Biochemist: This site on a DUF2199 domain-containing protein from Alphaproteobacteria mixes many acidic side chains with aromatic and aliphatic ones. How does a binder cover the greasy parts without stranding carboxylates away from water?

The target is: MAKASSEPLSLDWGFGLPDEVFALPEAELDAQVRYDDDLCQWGDRYFIRCILPVPLKGQDDYFGWGAWAEVEAEVFQRYLDLYEEDGREEPAHPAKLANRLAPYPGTTLGTRLLIQFQTPDERPTLTLLEGDKSRLAEEQREGIDAARHHEILAVLEG

The starting 64-residue minibinder is: LLSGSRIPFPLVYESQDDGEWYLFIILEDEDGDRYMVKYRLDDDDDDDDDDLELFEYRRVRRRR

Here is the predicted structure of the unmutated complex.
Amino acid sequence: MAKASSEPLSLDWGFGLPDEVFALPEAELDAQVRYDDDLCQWGDRYFIRCILPVPLKGQDDYFGWGAWAEVEAEVFQRYLDLYEEDGREEPAHPAKLANRLAPYPGTTLGTRLLIQFQTPDERPTLTLLEGDKSRLAEEQREGIDAARHHEILAVLEG
Amino acid sequence: LLSGSRIPFPLVYESQDDGEWYLFIILEDEDGDRYMVKYRLDDDDDDDDDDLELFEYRRVRRRR
């Protein structure tokens, strides 16, 4: 363990399920939910695993939240139609954040977003709405510095 | 929760491209290779119960 070998800060943090699905008792999860790494259906509710990027100031990179977005059935159908196609020409669609991101005040669950489909090698990306004044939205627009990046990781690892 | 579980996955959905119904499945073999499989649910009623017509079967990569 040498000073020169300090590990770089983690660039992502991911969720395995939408928060509301994760909270289900296991018997209900097994009976009512269909999901894999990318897709989740719970009854008539539909969720897609996405990246919510937060730019890192001074770097050509971002801190990526691997988070779920809840979408209407029509958006989910479109994603399945395009699952192996380049989706970058699709218009962005409305969505809601389906995870609570602990470093942010209040709850982020239910925050309105836009989902942008990408290539088949990439998860869709989530962008907060232009008028959103939350800390998450401000940080996504402006980026975070190293001190804030450390702070976020401290909360997550905490 | 850094990764999802592998609870059974076929989904039934209506395609916006053609209005047909599909069974959508992601499979993973023992080597970790993943495949997307779509079966069209039959819109001809004489074929019977199965009317699962293989529409597409492709090896896929994990998304990043």
């Amino acid at each position: 363990m040498a000073k020169a070998s300090s590990e770089p800060l983690s660039l992502d943090w991911g969720f395995g399920l939408p928060d509301e699905v994760f909270a289900l008792p296991e018997a209900e999860l097994d009976a009512q939910v269909r999901y894999d790494d990318d897709l989740c259906q719970w009854g008539d509710r539909y969720f897609i695993r996405c990246i919510l990027p937060v730019p890192l100031k001074g770097q050509d990179d971002y801190f990526g939240w691997g988070a779920w977005a809840e979408v209407e059935a029509e958006v989910f159908q479109r994603y399945l139609d395009l699952y192996e196609e380049d989706g970058r020409e699709e218009p962005a669609h409305p969505a809601k954040l389906a995870n609570r991101l602990a470093p942010y005040p209040g709850t982020t669950l239910g925050t309105r977003l836009l989902i942008q489909f990408q290539t088949p090698d990439e998860r869709p990306t989530l962008t907060l709405l232009e008028g959103d004044k939350s800390r998450l939205a401000e940080e996504q627009r402006e980026g975070i510095d190293a001190a804030r990046h450390h702070e976020i990781l401290a909360v997550l690892e905490g | 929760l850094l990764s999802g579980s592998r609870i059974p996955f076929p989904l039934v959905y209506e395609s916006q491209d053609d209005g047909e119904w599909y069974l959508f499945i992601i499979l993973e073999d023992e080597d970790g290779d993943r495949y997307m499989v779509k079966y069209r649910l039959d819109d001809d009623d004489d074929d019977d119960d199965d009317d699962l017509e293989l529409f597409e079967y492709r090896r896929v990569r994990r998304r990043r």

Structural biologist: Every structure and binding effect here is computed, and none is measured. Each candidate mutates the best binder so far, the incumbent.

Biochemist: Is Arg63→Tyr expected to keep, gain or lose binding?

Structural biologist: This loop arginine forms salt bridges with target Asp38 and Glu84 and hydrogen-bonds to Tyr79. The candidate is likely to keep its predicted binding, so the incumbent stays. Tyrosine settles against target Asp121, while binder Val60 and Arg62 pick up target Tyr83, perhaps offsetting the lost salt bridges.

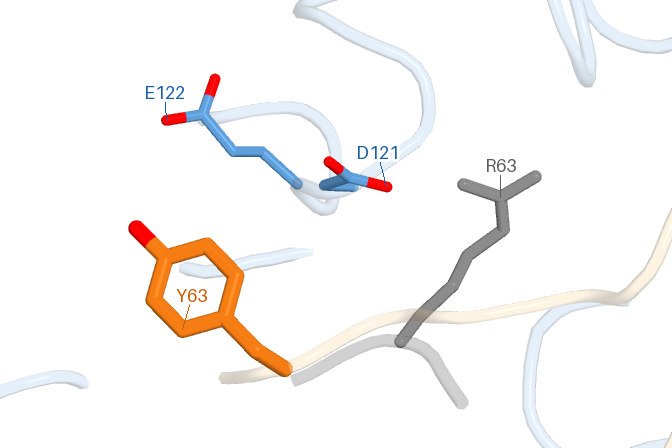
Arg63→Tyr near target Asp121 and Glu122, with the old binder overlaid on the new pose, the old side chain gray, the new orange and target residues blue. In every panel, a dashed line is a polar contact in that particular model; some don't hold up in repeat predictions, and the text doesn't count them.

Biochemist: Does Val60→Lys reduce affinity?

Structural biologist: The loop valine rests against target Glu84. Yes, predicted affinity decreases. Lysine reaches target Tyr83 and the Pro120 backbone, but the binder shifts and its Arg63 loses target Asp38. That rearrangement may cost more than the added charge earns.

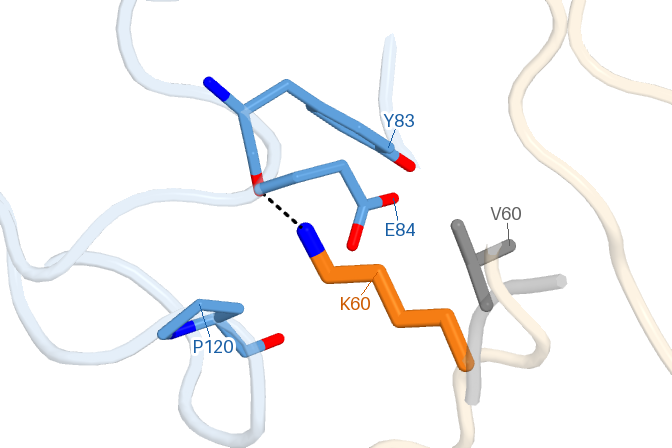
Val60→Lys with target Tyr83, Glu84 and Pro120.

Biochemist: Does Phe24→Tyr compromise recognition?

Structural biologist: Phe24, on the binder's second strand, nestles against target Leu39, Leu80 and Tyr83. Yes, predicted recognition is severely compromised. No reliable binding arrangement emerges; possibly this hydrophobic patch offers the hydroxyl no partner.

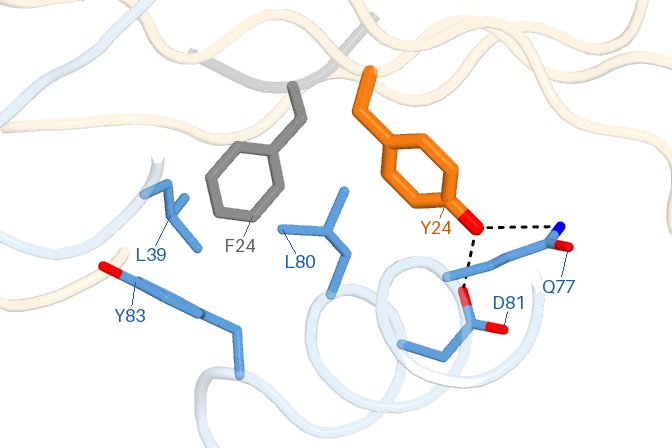
Phe24→Tyr with target Leu39, Leu80 and Tyr83.

Biochemist: True or false: relative to the incumbent, Arg63→Lys would favor binding.

Structural biologist: Besides its salt bridges, that arginine lies against target Tyr83, Pro120, Glu122 and Arg123. True, by prediction, and this becomes the incumbent. Lysine gives up the salt bridges, keeps a hydrogen bond to the target's Pro120 backbone and adds contact with Asp121. Its smaller charged tip may fit this loop more comfortably.

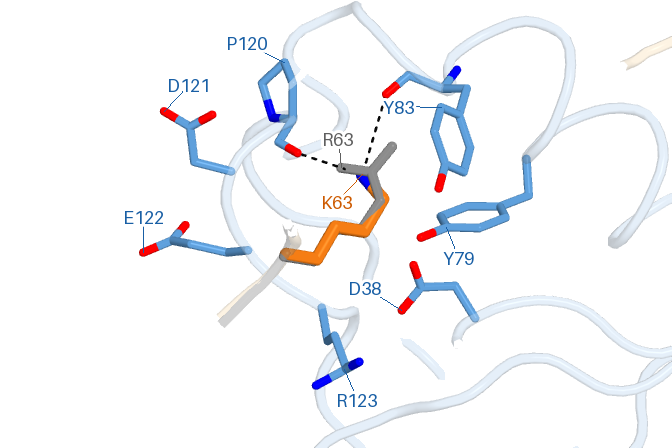
Arg63→Lys with target Asp38, Tyr83 and Pro120 through Arg123.

Biochemist: With Lys38→Arg, is binding tightened or loosened?

Structural biologist: This third-strand lysine hydrogen-bonds to the backbone of target Leu80. Loosened, by the look of the prediction. Arginine keeps that bond, but binder Gln16 loses target Gln77, suggesting that the bulkier group disturbs the fit elsewhere.

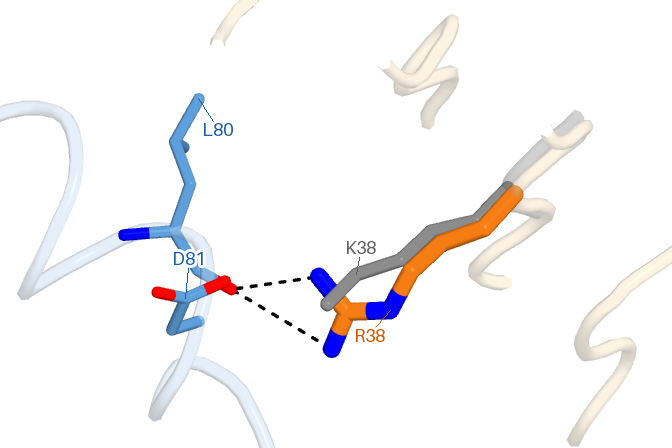
Lys38→Arg with target Leu80 and Asp81.

Biochemist: Comment on whether Glu14→Gln favors or disfavors binding.

Structural biologist: The first-strand glutamate only grazes target Gln77. The mutation is predicted to do neither, and the incumbent stands. Glutamine is equally peripheral, so this charge probably matters little.

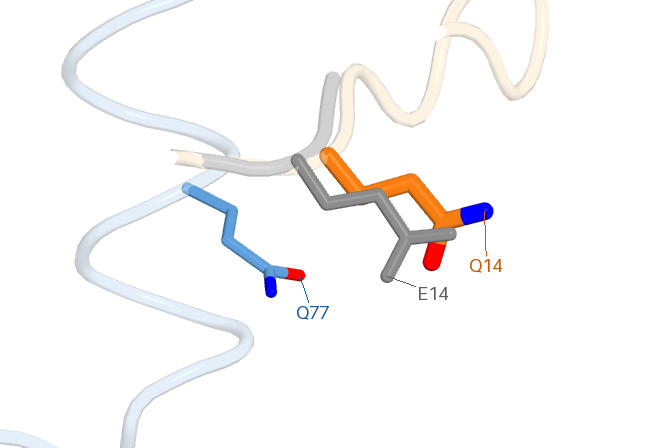
Glu14→Gln with target Gln77.

Biochemist: Should Asp17→Ala, Val60→Ile and Lys63→Arg together keep, gain or lose binding?

Structural biologist: All sit in binder loops: Asp17 pairs with target Arg78, Val60 touches target Glu84, and Lys63 bonds to the target's Pro120 backbone. Expect a large loss. The complex is too uncertain to read. Removing the Arg78 salt bridge and undoing the earlier gain could both contribute, but neither effect is isolated here.

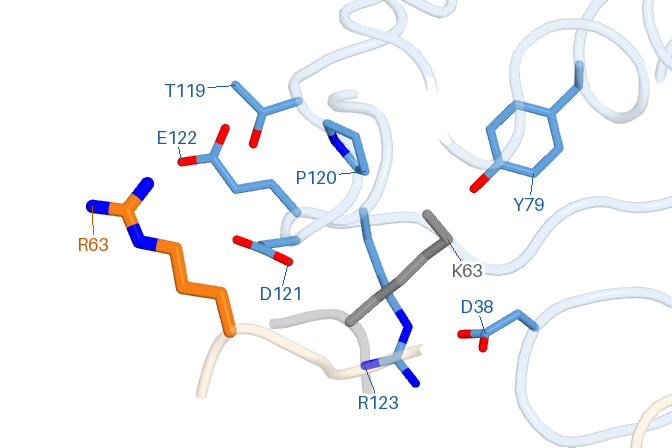
Lys63→Arg, overlaid on the earlier pose, with target Asp38, Tyr79 and Thr119 through Arg123.

Biochemist: Does Met36→Trp reduce affinity?

Structural biologist: The third-strand methionine lies against target Tyr83 and Glu84. Yes, computed affinity falls sharply. The binder cannot be placed with confidence; a rigid indole may not fit where a flexible chain does.

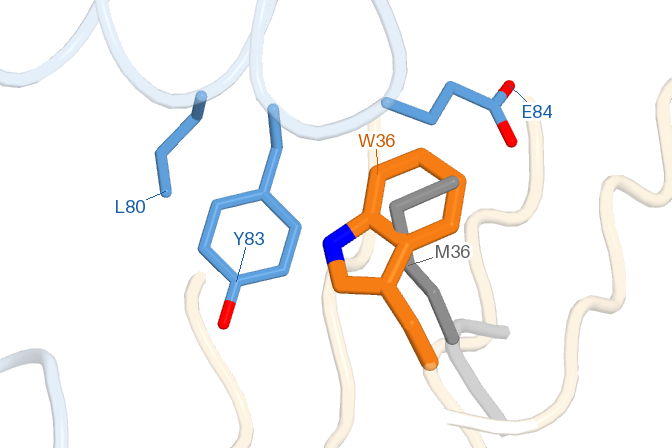
Met36→Trp with target Leu80, Tyr83 and Glu84.

Biochemist: Does Gln16→Asn compromise recognition?

Structural biologist: This loop glutamine hydrogen-bonds to target Gln77 and the Glu74 backbone, and leans on Arg78. Yes, modelled recognition suffers greatly. Asparagine retains only the bond from its own backbone to target Asp81. Being a methylene shorter, it probably cannot reach the other partners on that helix.

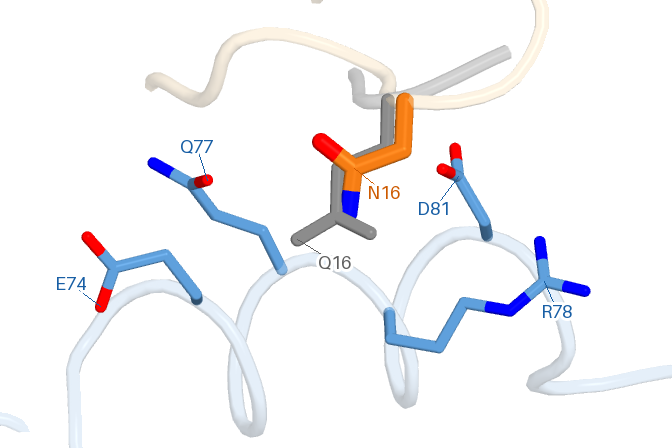
Gln16→Asn with target Glu74, Gln77, Arg78 and Asp81.

Biochemist: True or false: Ile26→Tyr would favor binding.

Structural biologist: The second-strand isoleucine sits against target Tyr83. False; it is predicted to disfavor binding strongly. There is no dependable complex to inspect, though a large ring could crowd the target's tyrosine.

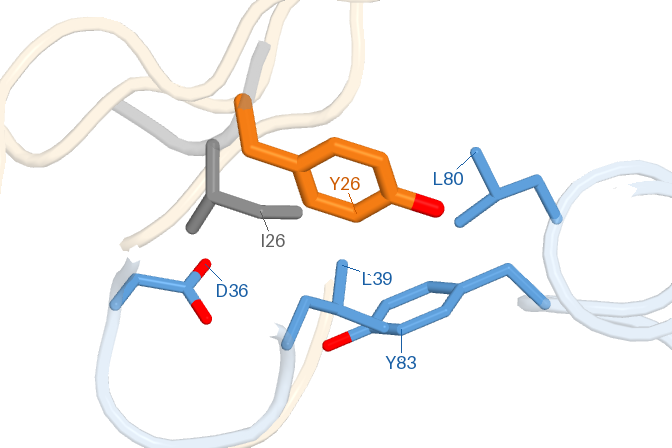
Ile26→Tyr, overlaid on the earlier pose, with target Asp36, Leu39, Leu80 and Tyr83.

Biochemist: With Pro8→Leu, Val12→Pro and Arg58→Lys, is binding tightened or loosened?

Structural biologist: On the binder's first strand, Pro8 touches target Tyr35 and Asp36, while Val12 has no consistent partner. Its fourth-strand Arg58 touches target Glu84 and pairs with Glu85. Tightened, the prediction suggests, and all three mutations enter the incumbent. Leu8 and Pro12 merely brush the target, and Lys58 keeps only the Glu84 contact. However, binder Phe9 gains target Tyr35, Asp36 and Leu39, as binder Leu11 releases Leu39. A reshaped strand may seat the ring better, though no single mutation can take the credit.

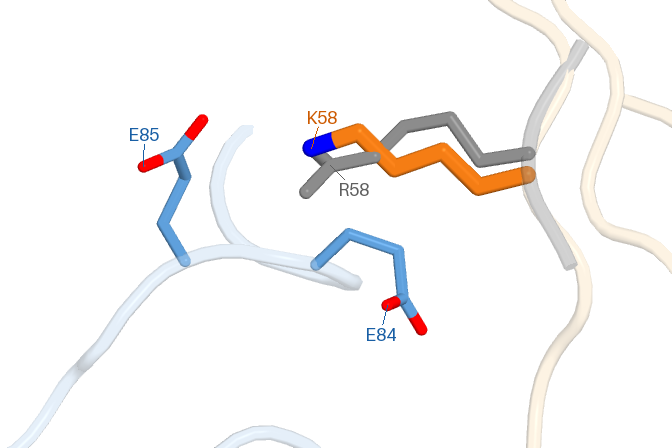
Arg58→Lys with target Glu84 and Glu85.

Biochemist: Does Glu14→Asp favor or disfavor binding?

Structural biologist: The glutamate still just skims target Gln77. The mutation strongly disfavors predicted binding, leaving no trustworthy placement. Contacts don't explain this. Since glutamine is tolerated, aspartate's poorer fit to strand geometry is a plausible cause.

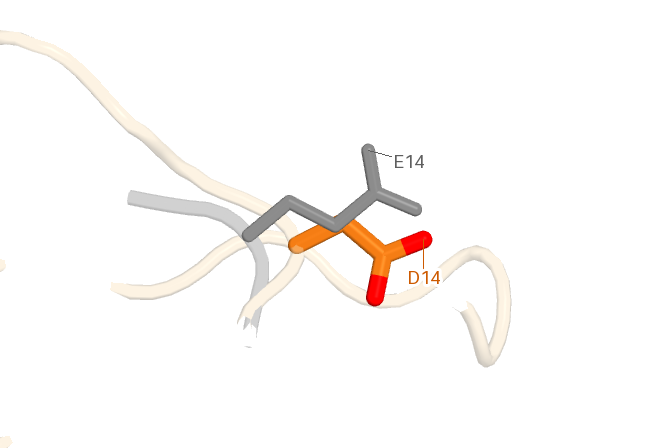
Glu14→Asp, with no target residue close enough to draw.

Biochemist: Are Pro10→Gln, Tyr13→Leu and Arg61→Ala together expected to keep, gain or lose binding?

Structural biologist: In the binder's first strand, the Pro10 backbone bonds to target Arg34, and Tyr13 covers target Gln77, Leu80 and Asp81, hydrogen-bonding to the last. Binder Arg61, in a loop, grazes target Asp121. A heavy loss is predicted. Leu13 keeps some packing without the hydrogen bond, Gln10 scarcely reaches target Arg34, and Ala61 has no steady partner. Binder Gln16 also loses its bonds to target Glu74 and Gln77. A weakened polar network seems responsible, but the mutations' shares are unresolved.

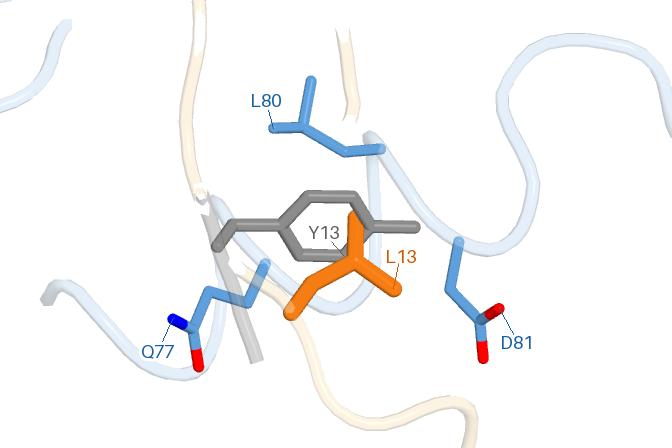
Tyr13→Leu with target Gln77, Leu80 and Asp81.

Biochemist: Does Phe24→Pro reduce affinity?

Structural biologist: The ring still covers target Leu39, Leu80 and Tyr83. Yes, predicted affinity drops steeply, with no credible bound arrangement. Proline removes both the aromatic surface and a backbone hydrogen-bond donor, probably harming the packing and the sheet.

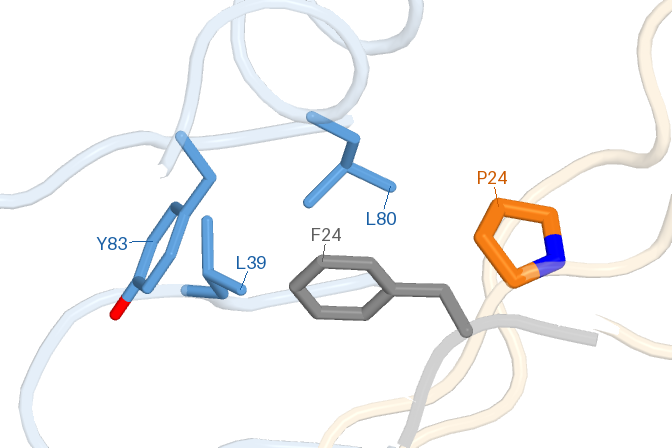
Phe24→Pro with target Leu39, Leu80 and Tyr83.

Biochemist: Does Lys58→Arg compromise recognition?

Structural biologist: The lysine rests on target Glu84. No, predicted recognition is about the same, and the incumbent keeps lysine. Arginine makes the same contact. This reversal suggests that the earlier triple mutation owes its gain to binder position 8, 12 or both.

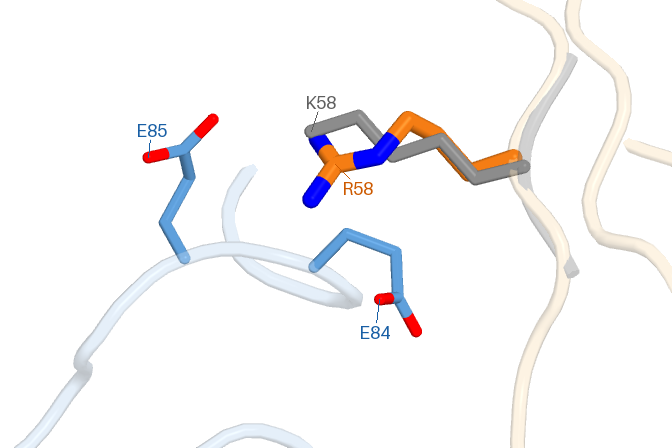
Lys58→Arg with target Glu84 and Glu85.

Biochemist: True or false: Ser15→Glu would favor binding.

Structural biologist: This first-strand serine hydrogen-bonds to target Asp81. False; modelled binding is much weaker. Glutamate puts a negative charge beside that aspartate, which also loses its hydrogen bonds from binder Tyr13 and Gln16. Repulsion is the likely cause.

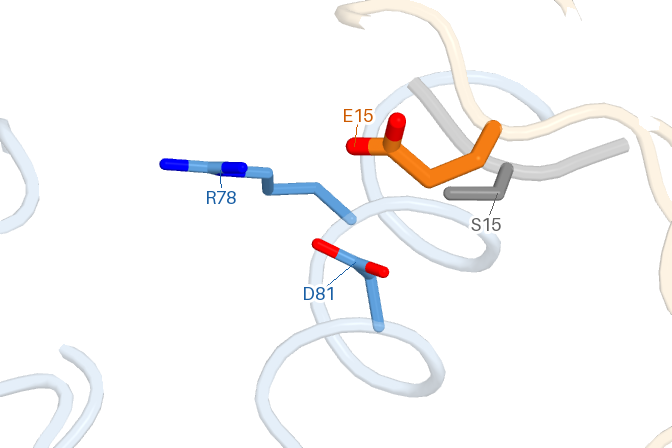
Ser15→Glu with target Arg78 and Asp81.

Biochemist: With Tyr13→Arg, is binding tightened or loosened?

Structural biologist: The tyrosine lies across target Gln77 and Leu80 while bonding to Asp81. Greatly loosened, according to the prediction, and the binder's position becomes uncertain. Arginine could in principle pair with aspartate, but it may be a poor substitute for the ring's packing.

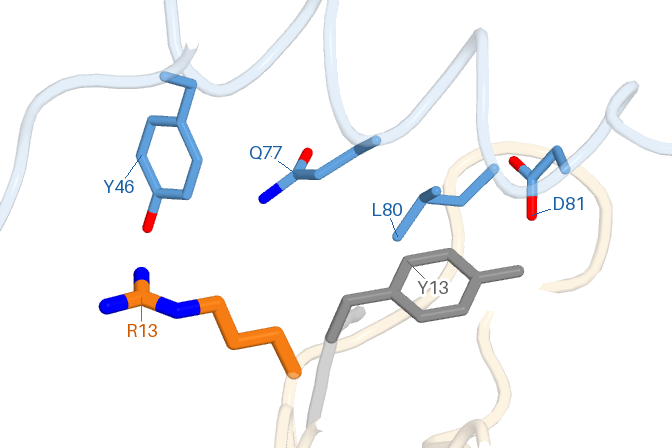
Tyr13→Arg, overlaid on the earlier pose, with target Tyr46, Gln77, Leu80 and Asp81.

Biochemist: Which design is best overall?

Structural biologist: The one carrying Pro8→Leu, Val12→Pro, Arg58→Lys and Arg63→Lys. It is predicted to bind far better than the start, with a confidently modelled interface.

Its sequence is: LLSGSRILFPLPYESQDDGEWYLFIILEDEDGDRYMVKYRLDDDDDDDDDDLELFEYKRVRRKR

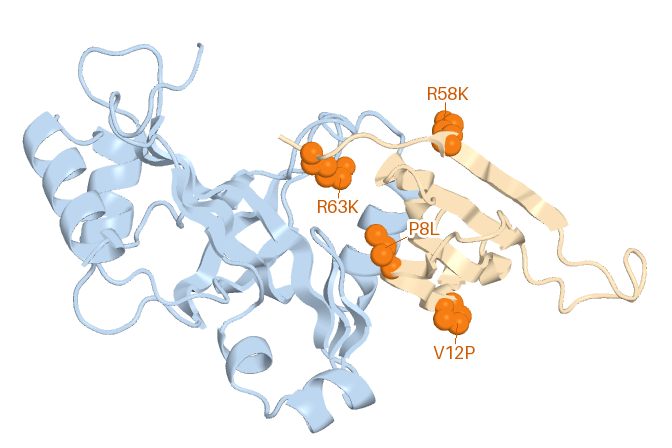
The whole final complex, with the target pale blue, the binder pale orange and side chains that differ from the start as orange spheres.

Biochemist: What does this target want from a binder?

Structural biologist: The predictions favor a closely fitted hydrophobic center, with binder Phe24, Ile26 and Met36 over the patch formed by target Leu39, Leu80 and Tyr83. Alongside, binder Phe9 spreads over target Tyr35, Leu39 and Phe76.

At the target helix, they favor precise polar contacts from the binder: an aromatic hydrogen-bond donor at 13 and a small donor at 15 for target Asp81, and glutamine's reach at 16. Binder Asp17 pairs with target Arg78, though its contribution is never isolated. Lysine is preferred to arginine at binder positions 38 and 63, while either serves at 58.

They disfavor extra bulk or a hydroxyl in the binder's hydrophobic center, proline at 24, aspartate at 14, a carboxylate at 15 and a shortened amide at 16. Acidic as the site is, adding positive charge at 13 or 60 also weakens predicted binding, so fit appears to matter more than overall charge.